Biochemist: The target is DEP domain-containing protein 1: GSSGSSGYRATKLWNEVTTSFRAGMPLRKHRQHFKKYGNCFTAGEAVDWLYDLLRNNSNFGPEVTRQQTIQLLRKFLKNHVIEDIKGRWGSENVDDNNQLFRFPA

The starting nanobody, numbered sequentially along its chain, is: QVQLVESGGGLVQPGGSLRLSCAASGIDFSESDAGWYRQAPGKQRELVARSTSGGSTNYADSVKGRFTISRDNDKSTVYLQMNSLKPEDTAVYYCNIRKPLPELGLAINSWGQGTQVTVSS

A model of the two together, with the target as the first chain:
Amino acid sequence: GSSGSSGYRATKLWNEVTTSFRAGMPLRKHRQHFKKYGNCFTAGEAVDWLYDLLRNNSNFGPEVTRQQTIQLLRKFLKNHVIEDIKGRWGSENVDDNNQLFRFPA
Amino acid sequence: QVQLVESGGGLVQPGGSLRLSCAASGIDFSESDAGWYRQAPGKQRELVARSTSGGSTNYADSVKGRFTISRDNDKSTVYLQMNSLKPEDTAVYYCNIRKPLPELGLAINSWGQGTQVTVSS
Repeated sequence: GSSGSSGYRATKLWNEVTTSFRAGMPLRKHRQHFKKYGNCFTAGEAVDWLYDLLRNNSNFGPEVTRQQTIQLLRKFLKNHVIEDIKGRWGSENVDDNNQLFRFPA
Repeated sequence: QVQLVESGGGLVQPGGSLRLSCAASGIDFSESDAGWYRQAPGKQRELVARSTSGGSTNYADSVKGRFTISRDNDKSTVYLQMNSLKPEDTAVYYCNIRKPLPELGLAINSWGQGTQVTVSS
């Protein structure tokens, strides 16, 4: 593995951001395809929340873009920080602002 | 632990010169962009000068021709030579180290505590 300080810092910041996301992301009820889902959020809601978090964190700063935030959310799906409402994860398929996600149990 | 130690600030008359230094530790300085930002009371922090790891430099329009950024990768230190200082240059000057963090797809900043520069007659 990497021996540089970048690797340690990456792990620390990943844990910091994911912990904050899990703790602070508002969970809501959403209706799609005539079915109600609880304790979930849309991709758009997650990106908005994360974008605000990252831009107000001095480690990342106001130069963070929405595209970078979308890519981070995709990494969260790939690494099981989140899953879709059917419990699927491992892909980077975050293609629609209205797509529903939840935190795994 | 990343640490940035700024020095060289102070009180100087208009037209005078100061040289700021920022020594970095706990980070791969040679692979990082290094720079200086400043913040005057009641204003937002603004970029003054940046030296990229690839050797490019960039300056705010207000300081071009008067300020020169340089870096010494062997000493993990970035410098700002400030000549022809004006009262408008009065601010806290912050050292900044910025590098990509591919694991998150973001760039990350490290900041110094700041050093006061006051240009006053």

Structural biologist: The structures and binding effects we discuss are all computed predictions, not experimental findings.

Biochemist: The first trial makes R98K, L106Y and N109R in the nanobody's CDR3. Arg98 forms a salt bridge with target Glu63. Leu106 packs against target Leu54, Phe60, Val64 and Gln68, while Asn109 hydrogen-bonds to target Arg9, Asn59 and Phe60. Is this likely to hurt the interaction?

Structural biologist: Yes, predicted binding falls sharply, and no reliable complex emerges. Tyrosine may crowd leucine's site, but the three effects can't be separated.

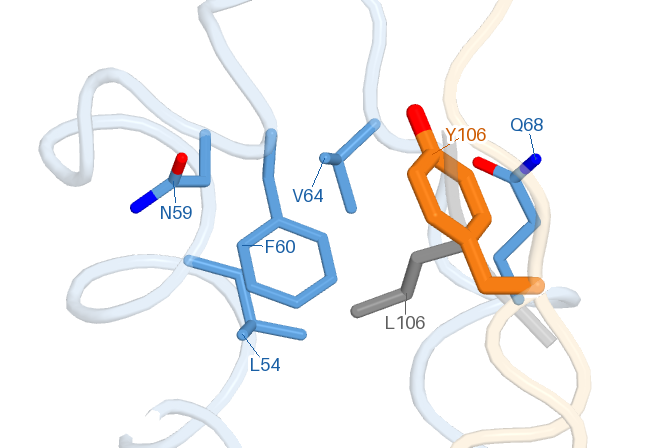
L106Y near target Leu54, Phe60, Val64 and Gln68, with the old side chain gray, the new one orange and target residues blue. Only one of the repeated predictions is pictured each time, with dashes for its possible hydrogen bonds; the text goes by what most predictions agree on, which may be fewer bonds.

Biochemist: Next come R98E, A107S and I108L. Arg98 pairs with target Glu63, Ala107 grazes target Asn59 and Phe60, and Ile108 rests on target Arg9, Leu13 and Phe60. Keep or toss?

Structural biologist: Toss; predicted binding worsens. Glu98 finds no stable partner, plausibly repelled by Glu63. Ser107 only brushes Phe60, and Leu108 keeps Arg9 but trades Leu13 and Phe60 for Asn59. Hydrogen bonds to target Ser5 and Arg9 also disappear.

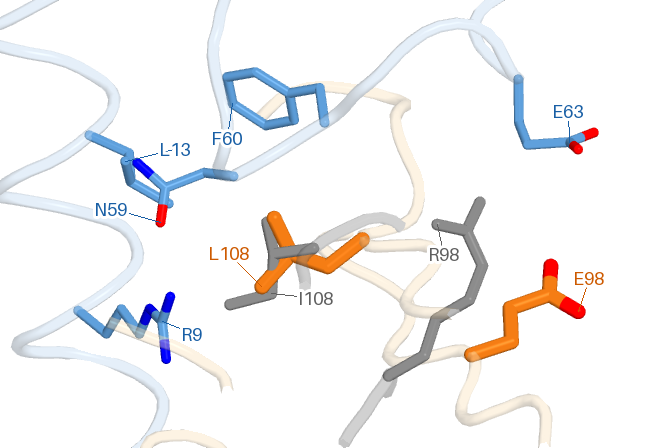
I108L and R98E with target Arg9, Leu13, Asn59, Phe60 and Glu63.

Biochemist: Should L104I, L106F and N109F go into affinity maturation? Leu104 lies against target Leu13, Trp14, Phe60 and Leu72, so this alters both packing leucines and the hydrogen-bonding asparagine.

Structural biologist: No; they seem to undermine predicted binding severely, leaving no credible pose. Shape may matter as much as hydrophobicity, and phenylalanine lacks asparagine's hydrogen-bonding amide.

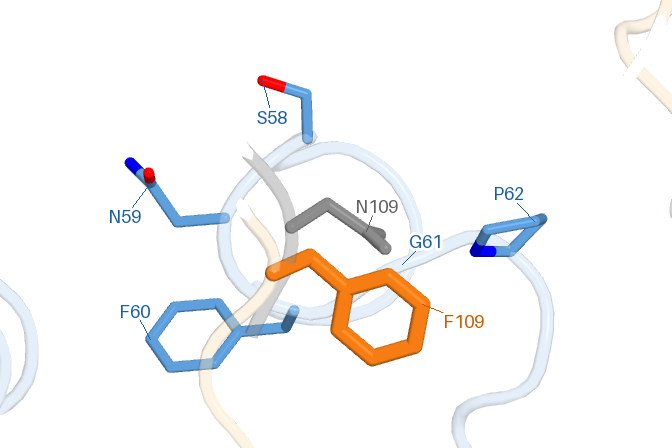
N109F beside target Ser58 through Pro62.

Biochemist: Would G105P with N109S hurt? Gly105 skims target Gln68 and Lys75, and Asn109's side chain bonds to target Phe60's backbone.

Structural biologist: Yes, the predicted loss is large, and the nanobody can't be placed reliably. Proline may constrain the loop between the leucines, or serine may not reach Phe60.

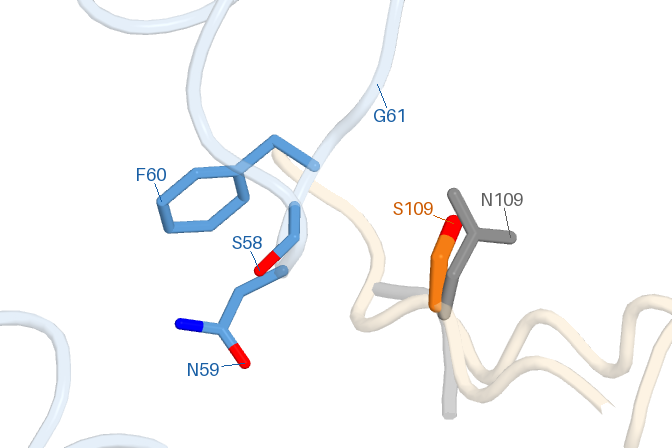
N109S beside target Ser58 through Gly61.

Biochemist: L106A and N109T change the leucine against target Leu54 and Val64, and the asparagine along target Asn59. Keep or toss?

Structural biologist: Toss; modelled binding is far worse, with no dependable arrangement. Alanine would leave much of leucine's space empty, though threonine could share the blame.

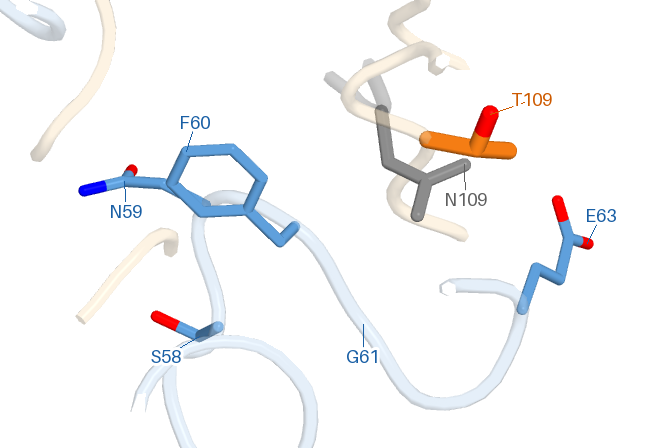
N109T near target Asn59, Phe60 and Glu63.

Biochemist: Do L104V and L106S belong in the maturation round? Both original leucines touch target Phe60.

Structural biologist: No; predicted binding drops steeply and the docking becomes uncertain. Asn109 is intact here, so changing the leucines is enough, probably because shorter side chains cover less hydrophobic surface.

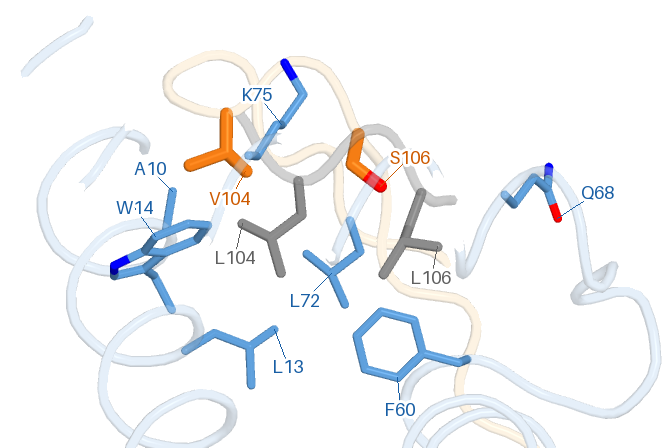
L104V and L106S facing target Leu13, Trp14, Phe60 and Leu72.

Biochemist: Now R98N, at the salt bridge to target Glu63, joins L106A and N109T, at the contacts with target Phe60. Is that harmful?

Structural biologist: Yes, it's predicted to be far weaker than the current lead, without a trustworthy pose. The other two mutations already do that together, so we learn little about Asn98.

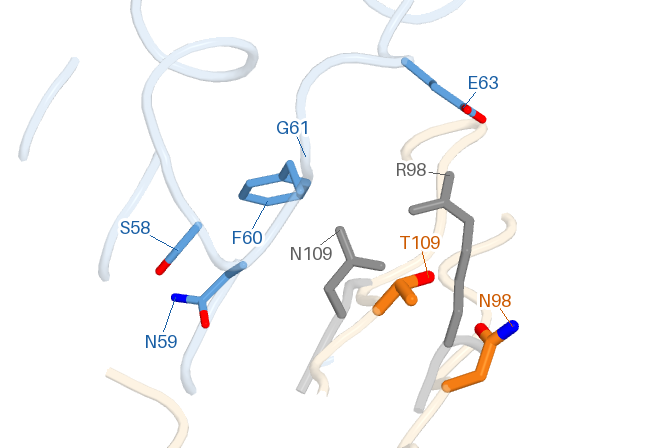
N109T and R98N near target Asn59, Phe60 and Glu63.

Biochemist: Take G26S, L106R and S110T. Gly26, in CDR1, bonds through its backbone to target Ser5, Leu106 packs on target Phe60, and Ser110 hydrogen-bonds to target Arg9. Keep or toss?

Structural biologist: Toss; computed binding is much worse, and no convincing complex forms. Burying arginine's charge in a hydrophobic site is one possible cause.

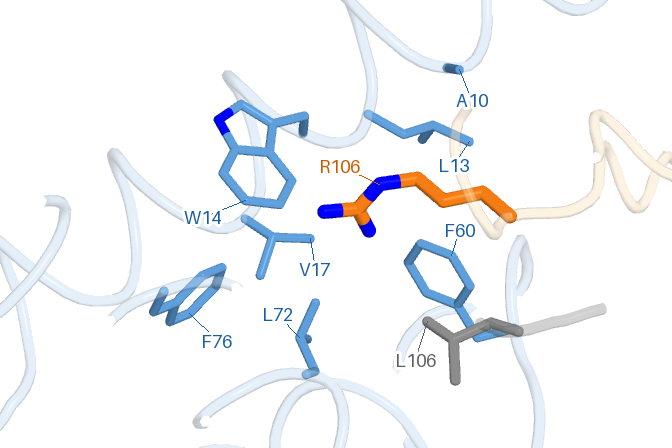
The L106R variant laid onto the earlier design's pose, near target Leu13, Trp14, Phe60 and Leu72.

Biochemist: Should L101I, L104F and N109K go forward? Leu101 touches target Ala10, Leu104 meets target Trp14, and Asn109 bonds to target Asn59 and Phe60.

Structural biologist: No; expected binding suffers badly. Without a reliable pose, there are no contacts to explain why, although Asn109 has again been replaced.

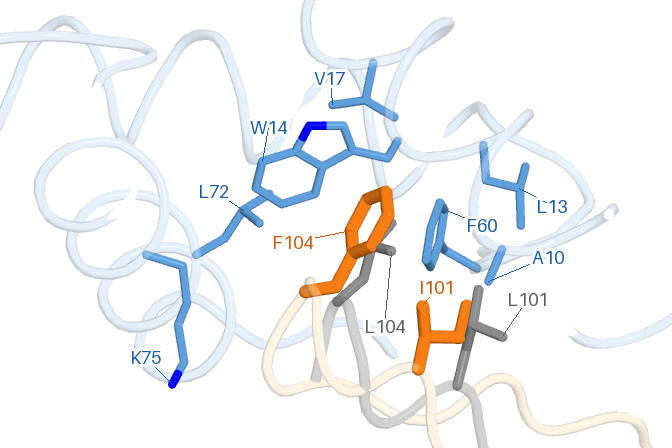
L104F and L101I near target Ala10, Leu13, Trp14 and Leu72.

Biochemist: Are A107I and I108E likely to hurt? Ala107 brushes target Asn59 and Phe60, and Ile108 packs on target Arg9, Leu13 and Phe60.

Structural biologist: No, they're predicted to help, and this becomes the current lead. Glu108 forms a salt bridge with Arg9 while still packing on Leu13; Ile107 remains peripheral. The charge pair may outweigh some lost contacts, including Gly26 with target Ser5, Leu104 with Phe60, and Leu106 with target Val64. Neither mutation is tested alone, though.

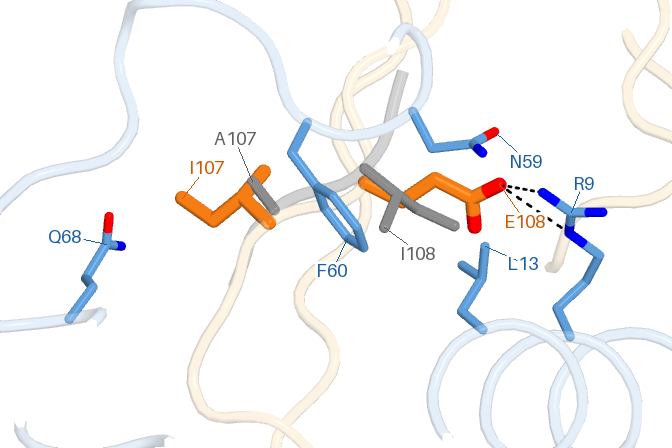
I108E and A107I with target Arg9, Leu13, Asn59 and Phe60.

Biochemist: On that lead, consider L104K, I107G and N109D. Leu104 now contacts target Ala10, Leu13, Trp14 and Leu72. Ile107 skims target Asn59 and Phe60, and Asn109 pairs backbones with Asn59. Keep or toss?

Structural biologist: Toss; predicted binding is far poorer, with no settled pose. Lysine probably suits that hydrophobic patch badly, and glycine may loosen the loop.

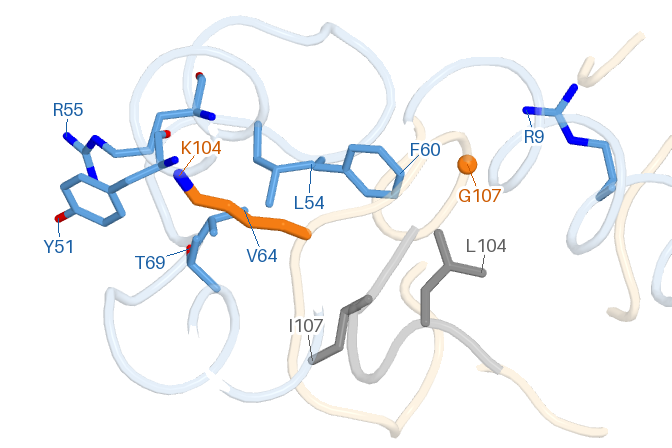
The L104K and I107G variant laid onto the earlier design's pose, near target Arg9, Leu54, Phe60 and Val64.

Biochemist: Are G26V and L106T candidates for maturation? Gly26 now just grazes target Ser5 and Arg9, while Leu106 packs on target Leu54, Phe60 and Gln68.

Structural biologist: No; they seem to weaken modelled binding greatly, and the placement is unreliable. Threonine is shorter and more polar than leucine, which may spoil the packing, but valine could also strain CDR1.

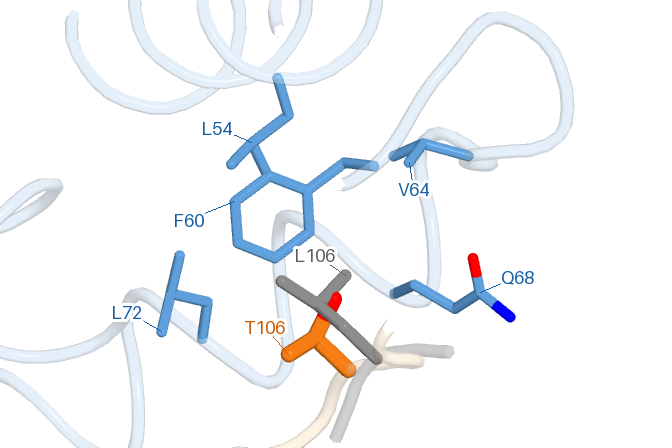
L106T near target Leu54, Phe60, Val64 and Gln68.

Biochemist: Would L104A, L106F and E108N damage the interaction? They replace the leucines on target Trp14 and Phe60, and the glutamate paired with target Arg9.

Structural biologist: Yes, heavily, by prediction, and no clear binding mode remains. Reshaping both hydrophobic contacts while removing the charge probably leaves too little to anchor the loop.

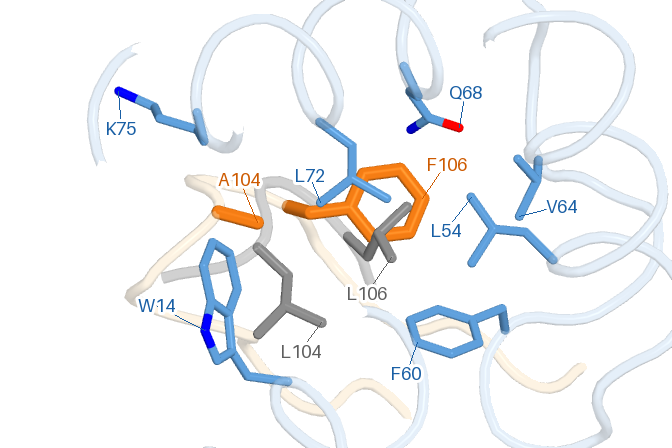
L104A and L106F near target Trp14, Leu54, Phe60 and Leu72.

Biochemist: Next are G26P, L106K and I107P. Gly26 lightly touches target Ser5 and Arg9, Leu106 sits against target Leu54 and Phe60, and Ile107 brushes target Asn59. Keep or toss?

Structural biologist: Toss; expected binding plunges, with no credible docking. Lysine brings charge to a hydrophobic site, and either proline might distort its loop.

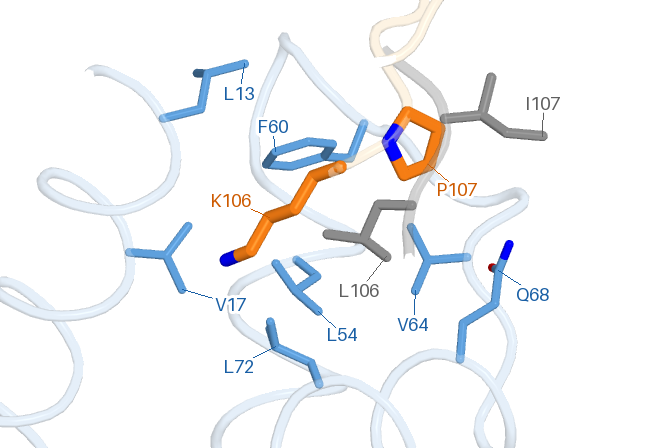
The L106K and I107P variant laid onto the earlier design's pose, near target Leu54, Phe60 and Leu72.

Biochemist: Should E31K, R98K and K99L go into maturation? Glu31, in CDR1, has no stable target contact, Arg98 pairs with target Glu63, and Lys99 grazes target Ser6.

Structural biologist: Yes; they seem to boost predicted binding, and all three join the current lead. Lys98 preserves the salt bridge, Leu99 packs on target Arg9, and Lys31 brushes Ser6. Leucine may add packing while removing a positive charge near Arg9, though the credit can't be divided. Evidently R98K is tolerable here, which points suspicion at its partners in the first trial.

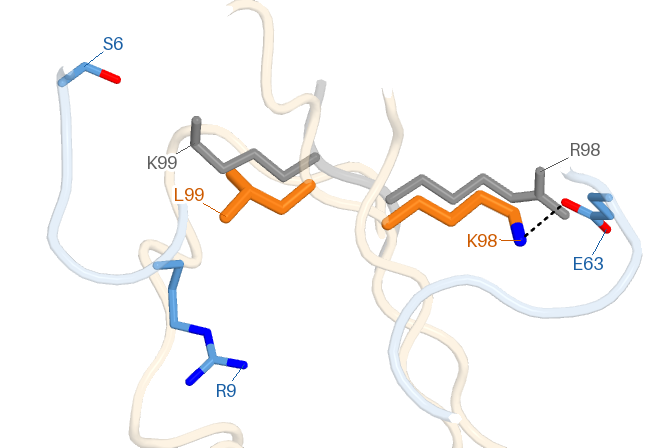
R98K and K99L with target Ser6, Arg9 and Glu63.

Biochemist: Will G54S, K98N and I107A hurt? The nanobody's Gly54, in CDR2, makes no lasting contact, Lys98 pairs with target Glu63, and Ile107 skims target Asn59 and Phe60.

Structural biologist: Yes, predicted binding declines. Ser54 and Asn98 have no stable partners, and Ala107 makes the same light contacts as isoleucine. Leu106 regains target Val64, but that apparently doesn't offset the missing salt bridge, the likeliest cause.

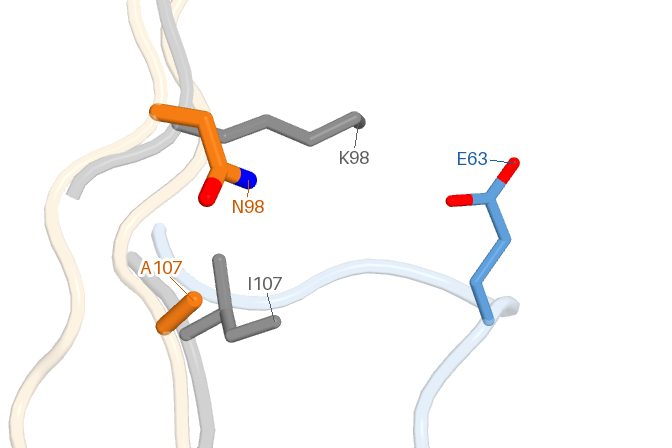
I107A and K98N with target Glu63.

Biochemist: Consider P102E, I107Y and E108T. Pro102 grazes target Lys75, Ile107 brushes target Asn59 and Phe60, and Glu108 pairs with target Arg9 while packing on target Leu13 and Asn59. Keep or toss?

Structural biologist: Toss; computed binding is far worse. Thr108 only packs on Arg9, and Glu102 and Tyr107 make glancing contacts. Leu104 regains Phe60, but Glu103 leaves target Ala10. Losing Glu108's charge pairing and packing probably matters, as may losing proline's rigidity.

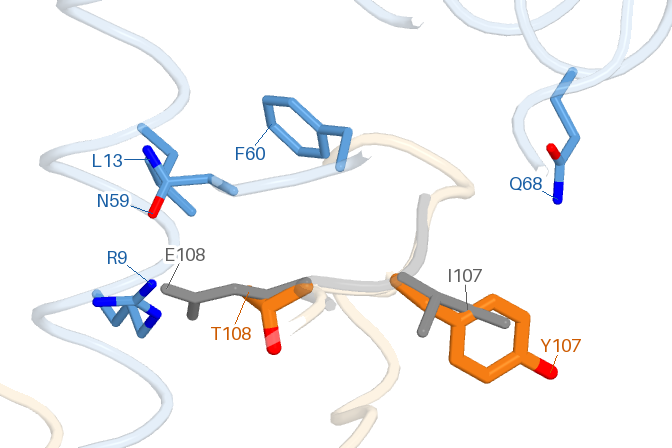
E108T and I107Y with target Arg9, Leu13, Asn59, Phe60 and Gln68.

Biochemist: Should L104F and G105R go forward? Leu104 packs on target Ala10, Leu13, Trp14 and Leu72, and Gly105 skims target Gln68 and Lys75.

Structural biologist: No; they seem to undermine predicted binding greatly. Phe104 keeps those contacts and adds target Phe60. Arg105 hydrogen-bonds to target Gln71 and pairs with target Glu92, but lies against the like-charged Lys75. Leu101 and Glu103 both lose Ala10, so the added bulk may displace the loop despite the new contacts.

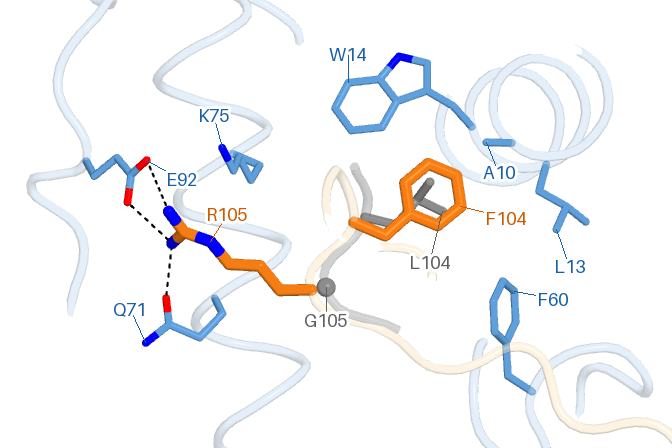
L104F and G105R with target Trp14, Phe60, Gln71, Lys75 and Glu92.

Biochemist: Which design is best overall?

Structural biologist: The one carrying E31K, R98K, K99L, A107I and I108E. It's predicted to bind far better than the start, with a confidently modelled interface: QVQLVESGGGLVQPGGSLRLSCAASGIDFSKSDAGWYRQAPGKQRELVARSTSGGSTNYADSVKGRFTISRDNDKSTVYLQMNSLKPEDTAVYYCNIKLPLPELGLIENSWGQGTQVTVSS

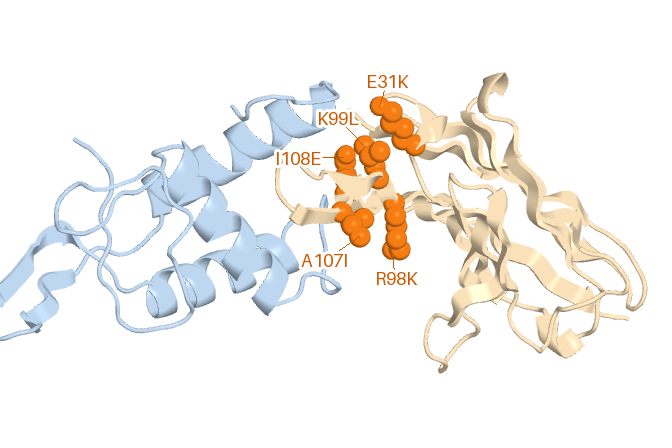
The final complex, with the target pale blue, the nanobody pale orange and side chains that differ from the start as orange spheres.

Biochemist: What does this target want from a binder?

Structural biologist: The predictions favor a CDR3 with hydrophobic anchors flanked by complementary charges. Leucine at 104 covers target Ala10, Leu13, Trp14 and Leu72, and leucine at 106 meets target Leu54, Phe60 and Gln68. A positive side chain at 98 pairs with target Glu63, and glutamate at 108 pairs with target Arg9, against which Leu99 and framework Val2 also pack. Asn109 follows target Asn59 and Phe60, while Leu101 and Glu103 rest on Ala10.

They disfavor replacing either anchoring leucine, Gly105 or Asn109, removing either salt bridge, and adding proline near the anchors. Since every trial combines mutations, these preferences are inferred from recurring patterns and aren't established for any single position.